# Substitutions in a nanobody against an archaeal PUA domain-containing protein

Target, a PUA domain-containing protein from Archaea: MSAKRRYPLRDSTVREIIKELSPKFGDKIKDIFGKLVEIAELENGAEVIISDGEPILVRTEEEIFPLIPAARSLPLKRVTIDMGAVGPITDGADVMAPGVVDANEEIAPGEIVGIEDERHHKLLALGIALREGSSLPGERGKAIKNLHHVGDEFWDLLKIL

Starting nanobody (VHH), numbered sequentially along the chain: QVQLVESGGGLVQAGGSLRLSCAASGFISSLTETYWYRQAPGKEREWVAAISRLGSFERYADSVKGRFTISRDNAKNTVYLQMNSLKPEDTAVYYCNVDDDGLFGGAISYWGQGTQVTVSA

No experimental measurements are used, and all structures and binding effects are computational predictions.

## S52A

The predicted effect of S52A on binding is upward. In CDR2, both serine and alanine rest against the target's helical residue S73. The serine makes no hydrogen bond to the target, so a small nonpolar group may suit the contact better. This variant becomes the parent sequence, the best design so far and the basis for the next comparison.

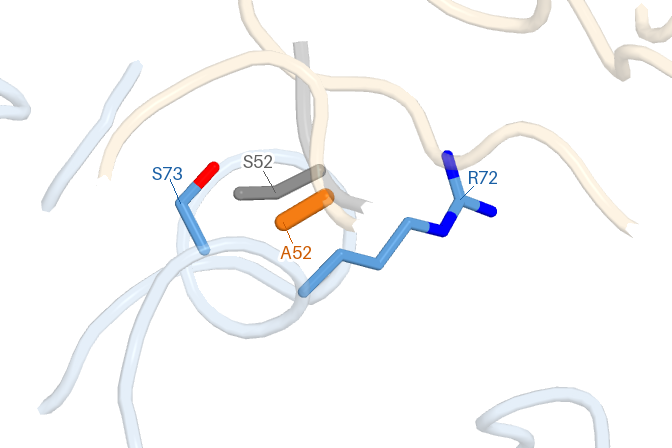
S52A beside target R72 and S73, with the old side chain in gray, the new one in orange and target residues in blue. Only one of the repeated predictions is pictured each time, with dashes for its possible hydrogen bonds; the description keeps to bonds found in a majority of the models.

## A52T

Applied to the parent sequence, A52T is predicted to disfavor binding. Threonine contacts target R72 instead of S73, while in CDR3, L103 gains target H120 and K122 and F104 gains target V86. Despite these additions, the branched side chain seems to fit less well than alanine, which is retained.

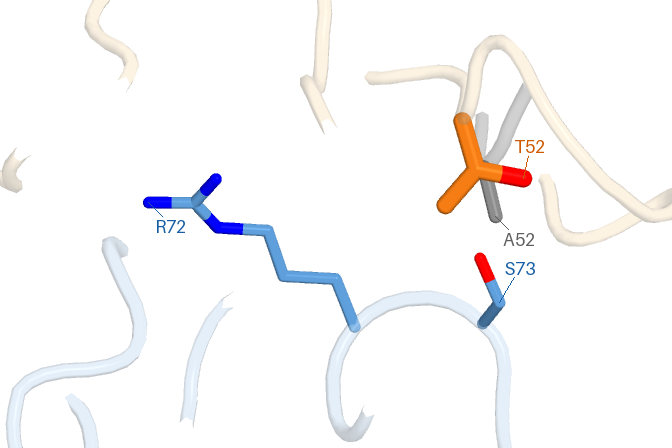
A52T with target R72 and S73.

## L31M + G102L

Carrying L31M + G102L, the binder is predicted to bind about as well as the parent sequence. In CDR1, methionine keeps leucine's contacts with target P69 and A70, exchanges E54 for I56, and adds a backbone hydrogen bond to R72. In CDR3, L102 reaches target L158, where glycine had no stable contact. With no net gain, neither substitution is kept.

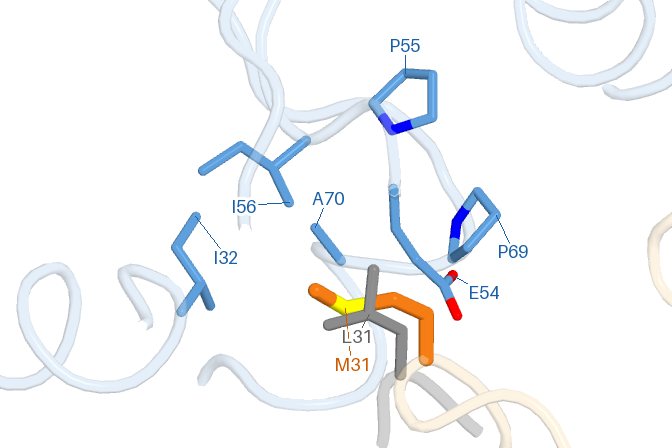
L31M with target I32, E54, P55, I56, P69 and A70.

## F57W + R59W

For F57W + R59W, predicted binding moves sharply downward. The complex cannot be modelled reliably, so the new contacts are unknown. In the parent's CDR2, F57 lies against target L74 and P75. R59, although close to the like-charged target R78, forms a salt bridge with E116 and a hydrogen bond to the H121 backbone. Lost charge pairing or added bulk could be responsible, and the pair is discarded.

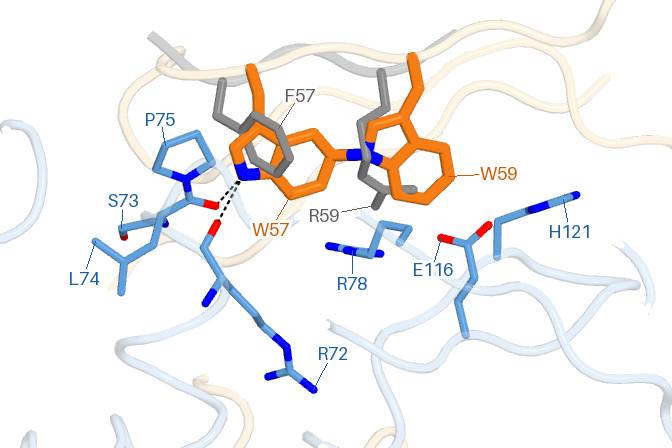
F57W + R59W with target R72, S73, L74, P75, R78, E116 and H121.

## L54I

Applied to the parent sequence, L54I is predicted to be roughly binding-neutral. The CDR2 leucine only grazes target D31, I32 and S73, whereas isoleucine settles against I32 and S73. The closer contact brings no evident benefit, and leucine stays.

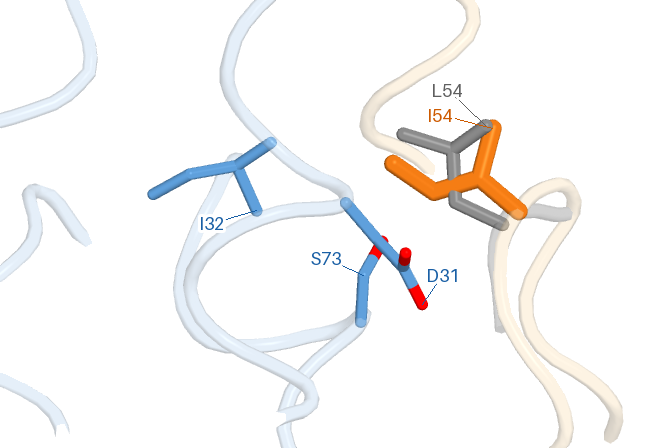
L54I with target D31, I32 and S73.

## G102Y

With G102Y, the modelled interaction is weaker than that of the parent sequence. Unlike glycine, tyrosine hydrogen-bonds to target E54 and contacts E54, P69 and L158. These gains do not explain the result, though the ring might compete with binder L31, which also uses target E54 and P69. The substitution is dropped.

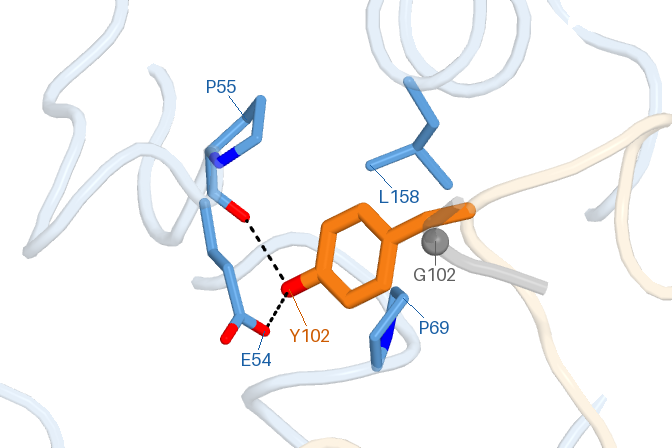
G102Y with target E54, P55, P69 and L158.

## L31E + G102R

L31E + G102R leaves predicted binding about level. Neither new side chain holds a stable contact, and the binder shifts, losing the L31 contacts, the S29 hydrogen bond to target E54 and the A52 contact with target S73. Binder E33 gains a salt bridge to target R72, and binder R53 bonds to target E54 and the P69 backbone. These polar interactions may offset the losses. The parent sequence is unchanged.

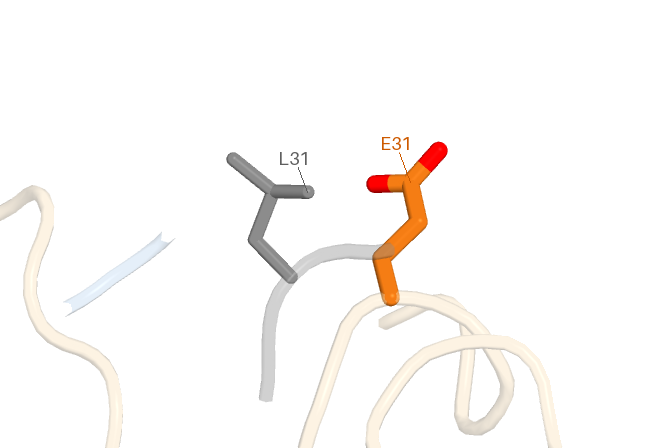
L31E, with the parent binder superimposed on the new pose and no target residue near enough to show.

## L54F + D101S

Applied to the parent sequence, L54F + D101S is predicted to disfavor binding strongly, and no dependable binding geometry emerges. Serine cannot reproduce the salt bridge from D101 in CDR3 to target R72, and may also lose its contact with W155. Phenylalanine adds bulk where leucine skims target D31, I32 and S73. Either could contribute, and both are set aside.

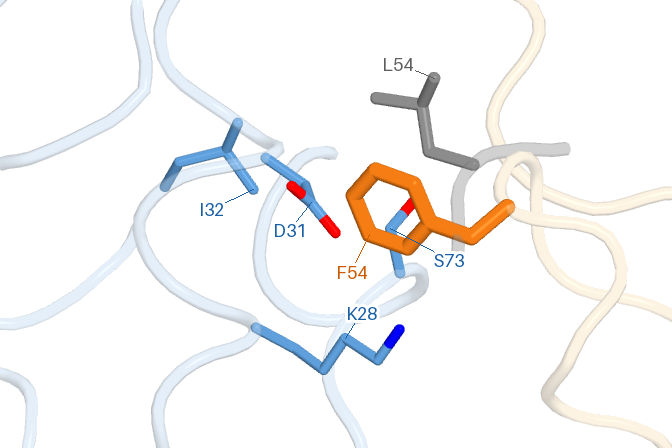
L54F with target K28, D31, I32 and S73.

## S30Y + L31A

Carrying S30Y + L31A, the binder is expected to bind more weakly than the parent sequence. In CDR1, Y30 lies against target E54, which serine only brushed, but A31 loses leucine's contacts. Binder D101 also loses target R72 and W155, with binder L103 now contacting W155. The disturbance therefore extends to CDR3, which may account for the decline. The pair is not kept.

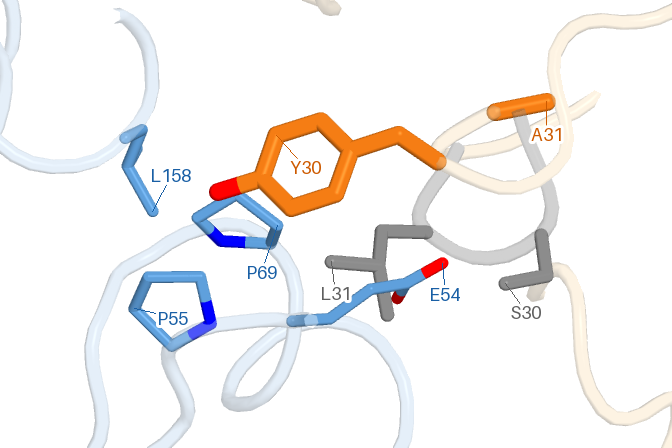
S30Y + L31A with target E54, P55, P69 and L158, the parent binder superimposed on the new pose.

## L31V + N97Q

The predicted direction for L31V + N97Q is steeply downward. The shorter valine makes no lasting contact with the target, and binder S29 loses its hydrogen bond to target E54. In CDR3, glutamine preserves asparagine's hydrogen bond to target K122. The visible losses are in CDR1, but a cost from the longer Q97 cannot be excluded. The parent sequence stands.

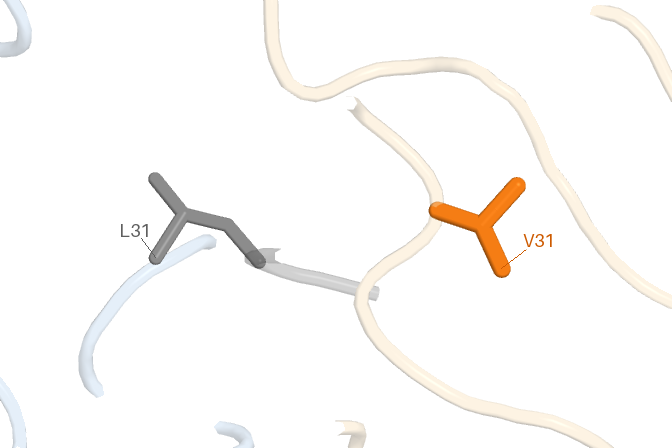
L31V, with the parent binder superimposed on the new pose and no target residue within drawing range.

## G102S

Applied to the parent sequence, G102S is computed to have little effect on binding. Serine, like glycine, has no persistent target contact, although binder F104 now meets target K159. A small polar residue appears tolerated here, but it is not adopted.

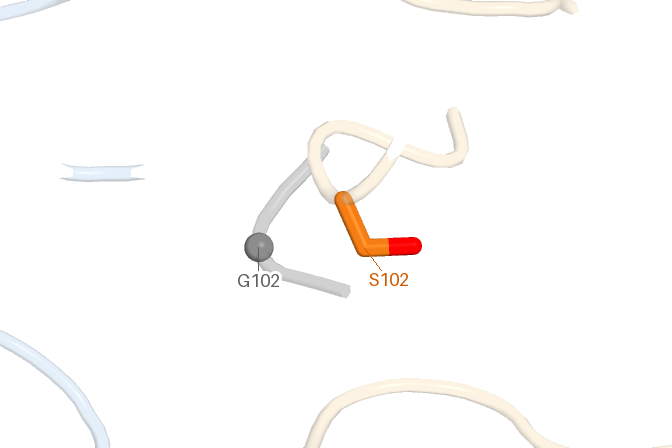
G102S, with no target residue close enough to appear.

## L31I + D101P

With L31I + D101P, the predicted interaction is weaker than that of the parent sequence. Isoleucine fails to keep leucine's contacts, and the bond from binder S29 to target E54 disappears. Proline gives up target R72 and W155 and only grazes P69. Losses in both CDR1 and CDR3 plausibly contribute, and neither substitution is retained.

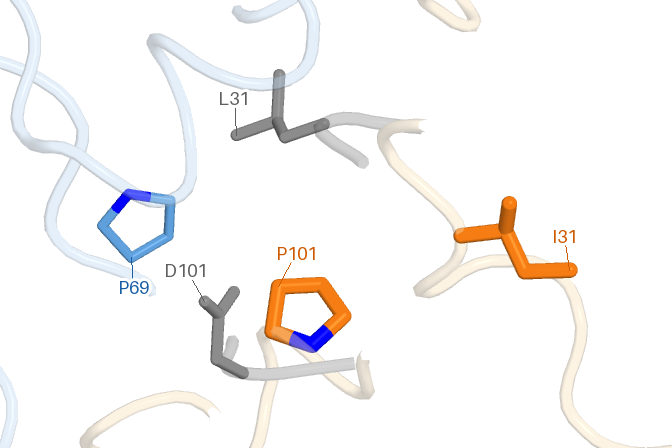
L31I + D101P with target P69, the parent binder superimposed on the new pose.

## L54A + N97R

For L54A + N97R, predicted binding falls steeply, and the binder cannot be placed with confidence. Alanine shortens a side chain with only light target contacts. Arginine replaces a hydrogen-bond partner of target K122 with a long, positive side chain that could repel the lysine. This explanation is not tested separately, and the pair is discarded.

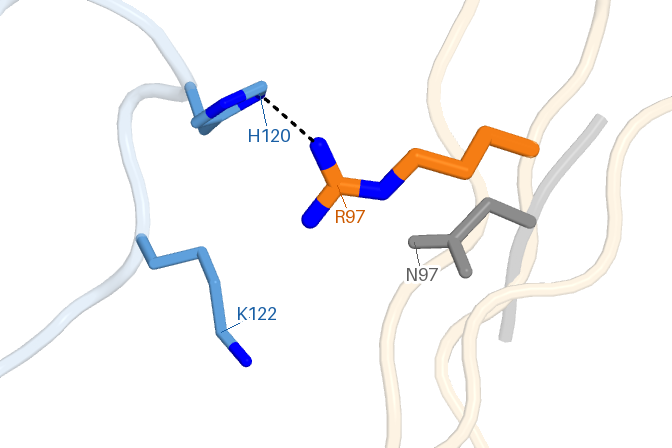
N97R with target H120 and K122.

## S30R + G55N

Applied to the parent sequence, S30R + G55N is predicted to favor binding strongly. S30 only brushed target E54, whereas R30 forms a salt bridge with it and hydrogen-bonds to the side chain and backbone of target S51. In CDR2, G55 hardly reached target D31, whereas N55 contacts D31 and S73, hydrogen-bonding to D31 and the S73 backbone.

Binder L54 also settles against target I32 and S73, and binder L31 trades its contact with target A70 for a backbone hydrogen bond to R72. Both substitutions put hydrogen-bond donors beside acidic target residues, which probably helps, although their shares cannot be separated. This variant becomes the parent sequence.

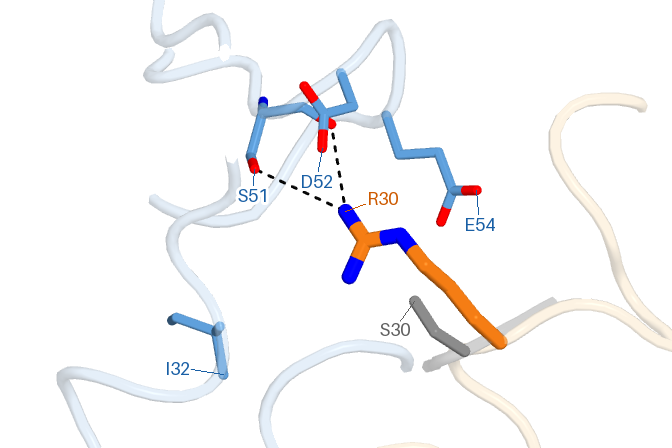
S30R with target I32, S51, D52 and E54.

## F57D + L103M

Carrying F57D + L103M, the binder has a weaker predicted interaction than the parent sequence. F57 now spans target K28, S73, L74 and P75, but aspartate makes only a salt bridge to K28. M103 contacts target H120 and K122, whereas leucine skimmed L158 and K159. Binder N55 loses its hydrogen bond to target D31, and R30 its bond to the target S51 backbone. Gains elsewhere, including a salt bridge from binder E44 to target R119, apparently do not compensate for these losses and the uncovered nonpolar patch. The pair is dropped.

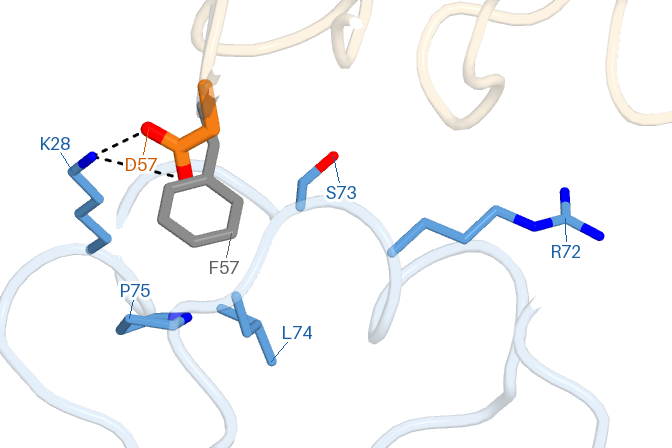
F57D with target K28, R72, S73, L74 and P75.

## F57L + G102R

F57L + G102R shifts predicted binding upward. Leucine preserves phenylalanine's contacts with target K28, S73, L74 and P75, suggesting that a ring is unnecessary. R102 lightly touches target G53 and L158, and binder L31 regains target A70 while losing its backbone bond to R72. These modest changes do not show which substitution helps. Both enter the parent sequence.

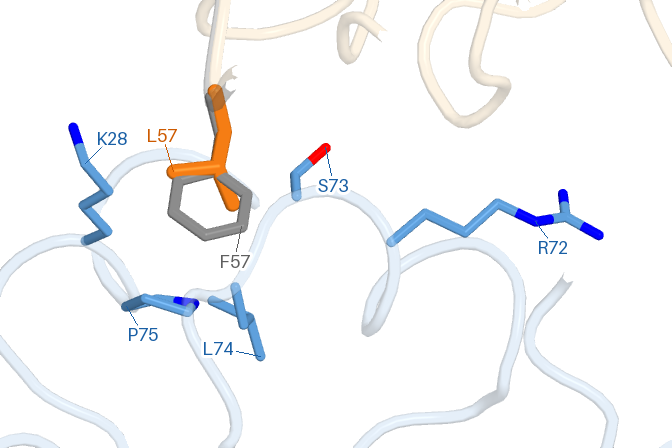
F57L with target K28, R72, S73, L74 and P75.

## S29F + G106L

Applied to the parent sequence, S29F + G106L is expected to be approximately binding-neutral. In CDR1, phenylalanine replaces serine's hydrogen bond to target E54 with a glancing contact. Position 106 in CDR3 has no stable target contact either way. New interactions of binder R30, L31 and F104 with target E54, R72 and K159, respectively, may balance the loss. Neither substitution is kept.

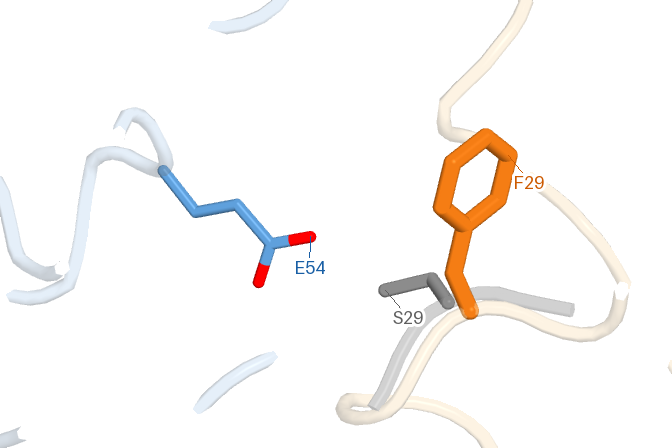
S29F with target E54.

## Final design and target preferences

The best design carries S30R + S52A + G55N + F57L + G102R. Its interface is modelled with confidence, and it is predicted to bind far better than the starting nanobody.

Final sequence: QVQLVESGGGLVQAGGSLRLSCAASGFISRLTETYWYRQAPGKEREWVAAIARLNSLERYADSVKGRFTISRDNAKNTVYLQMNSLKPEDTAVYYCNVDDDRLFGGAISYWGQGTQVTVSA

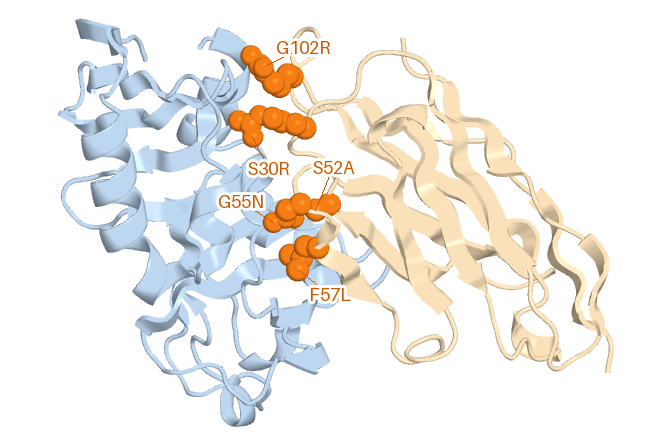
The final complex, with the target in pale blue, the binder in pale orange and side chains that differ from the start as orange spheres.

In CDR1, the predictions favor polar side chains toward target S51 and E54. Binder R30 bonds to S51, although its E54 salt bridge is absent from the final model, and S29 bonds to E54. Leucine at binder position 31 covers target P69 and A70. Methionine also reaches them, whereas the variants with alanine, valine or isoleucine lose these contacts and fare worse, always alongside a second substitution.

In CDR2, the predictions favor alanine over serine or threonine at 52, leucine or isoleucine at 54, and asparagine at 55 to bridge target D31 and S73. Position 57 appears to need a nonpolar side chain of moderate size over target L74 and P75, while R59 pairs with target E116.

Target R72 and K122 are met by acidic or neutral polar groups: binder E33 and D101 at R72, and Y35, N97 and D99 at K122. Framework residues Y37, W47 and E44 engage target H120, H121 and R119, respectively, and are never varied.

The predictions argue against tyrosine at 102 and, on the evidence of paired substitutions only, against replacing R59, N97 or D101 or placing aspartate or tryptophan at 57. Extra contacts alone do not reliably improve predicted binding.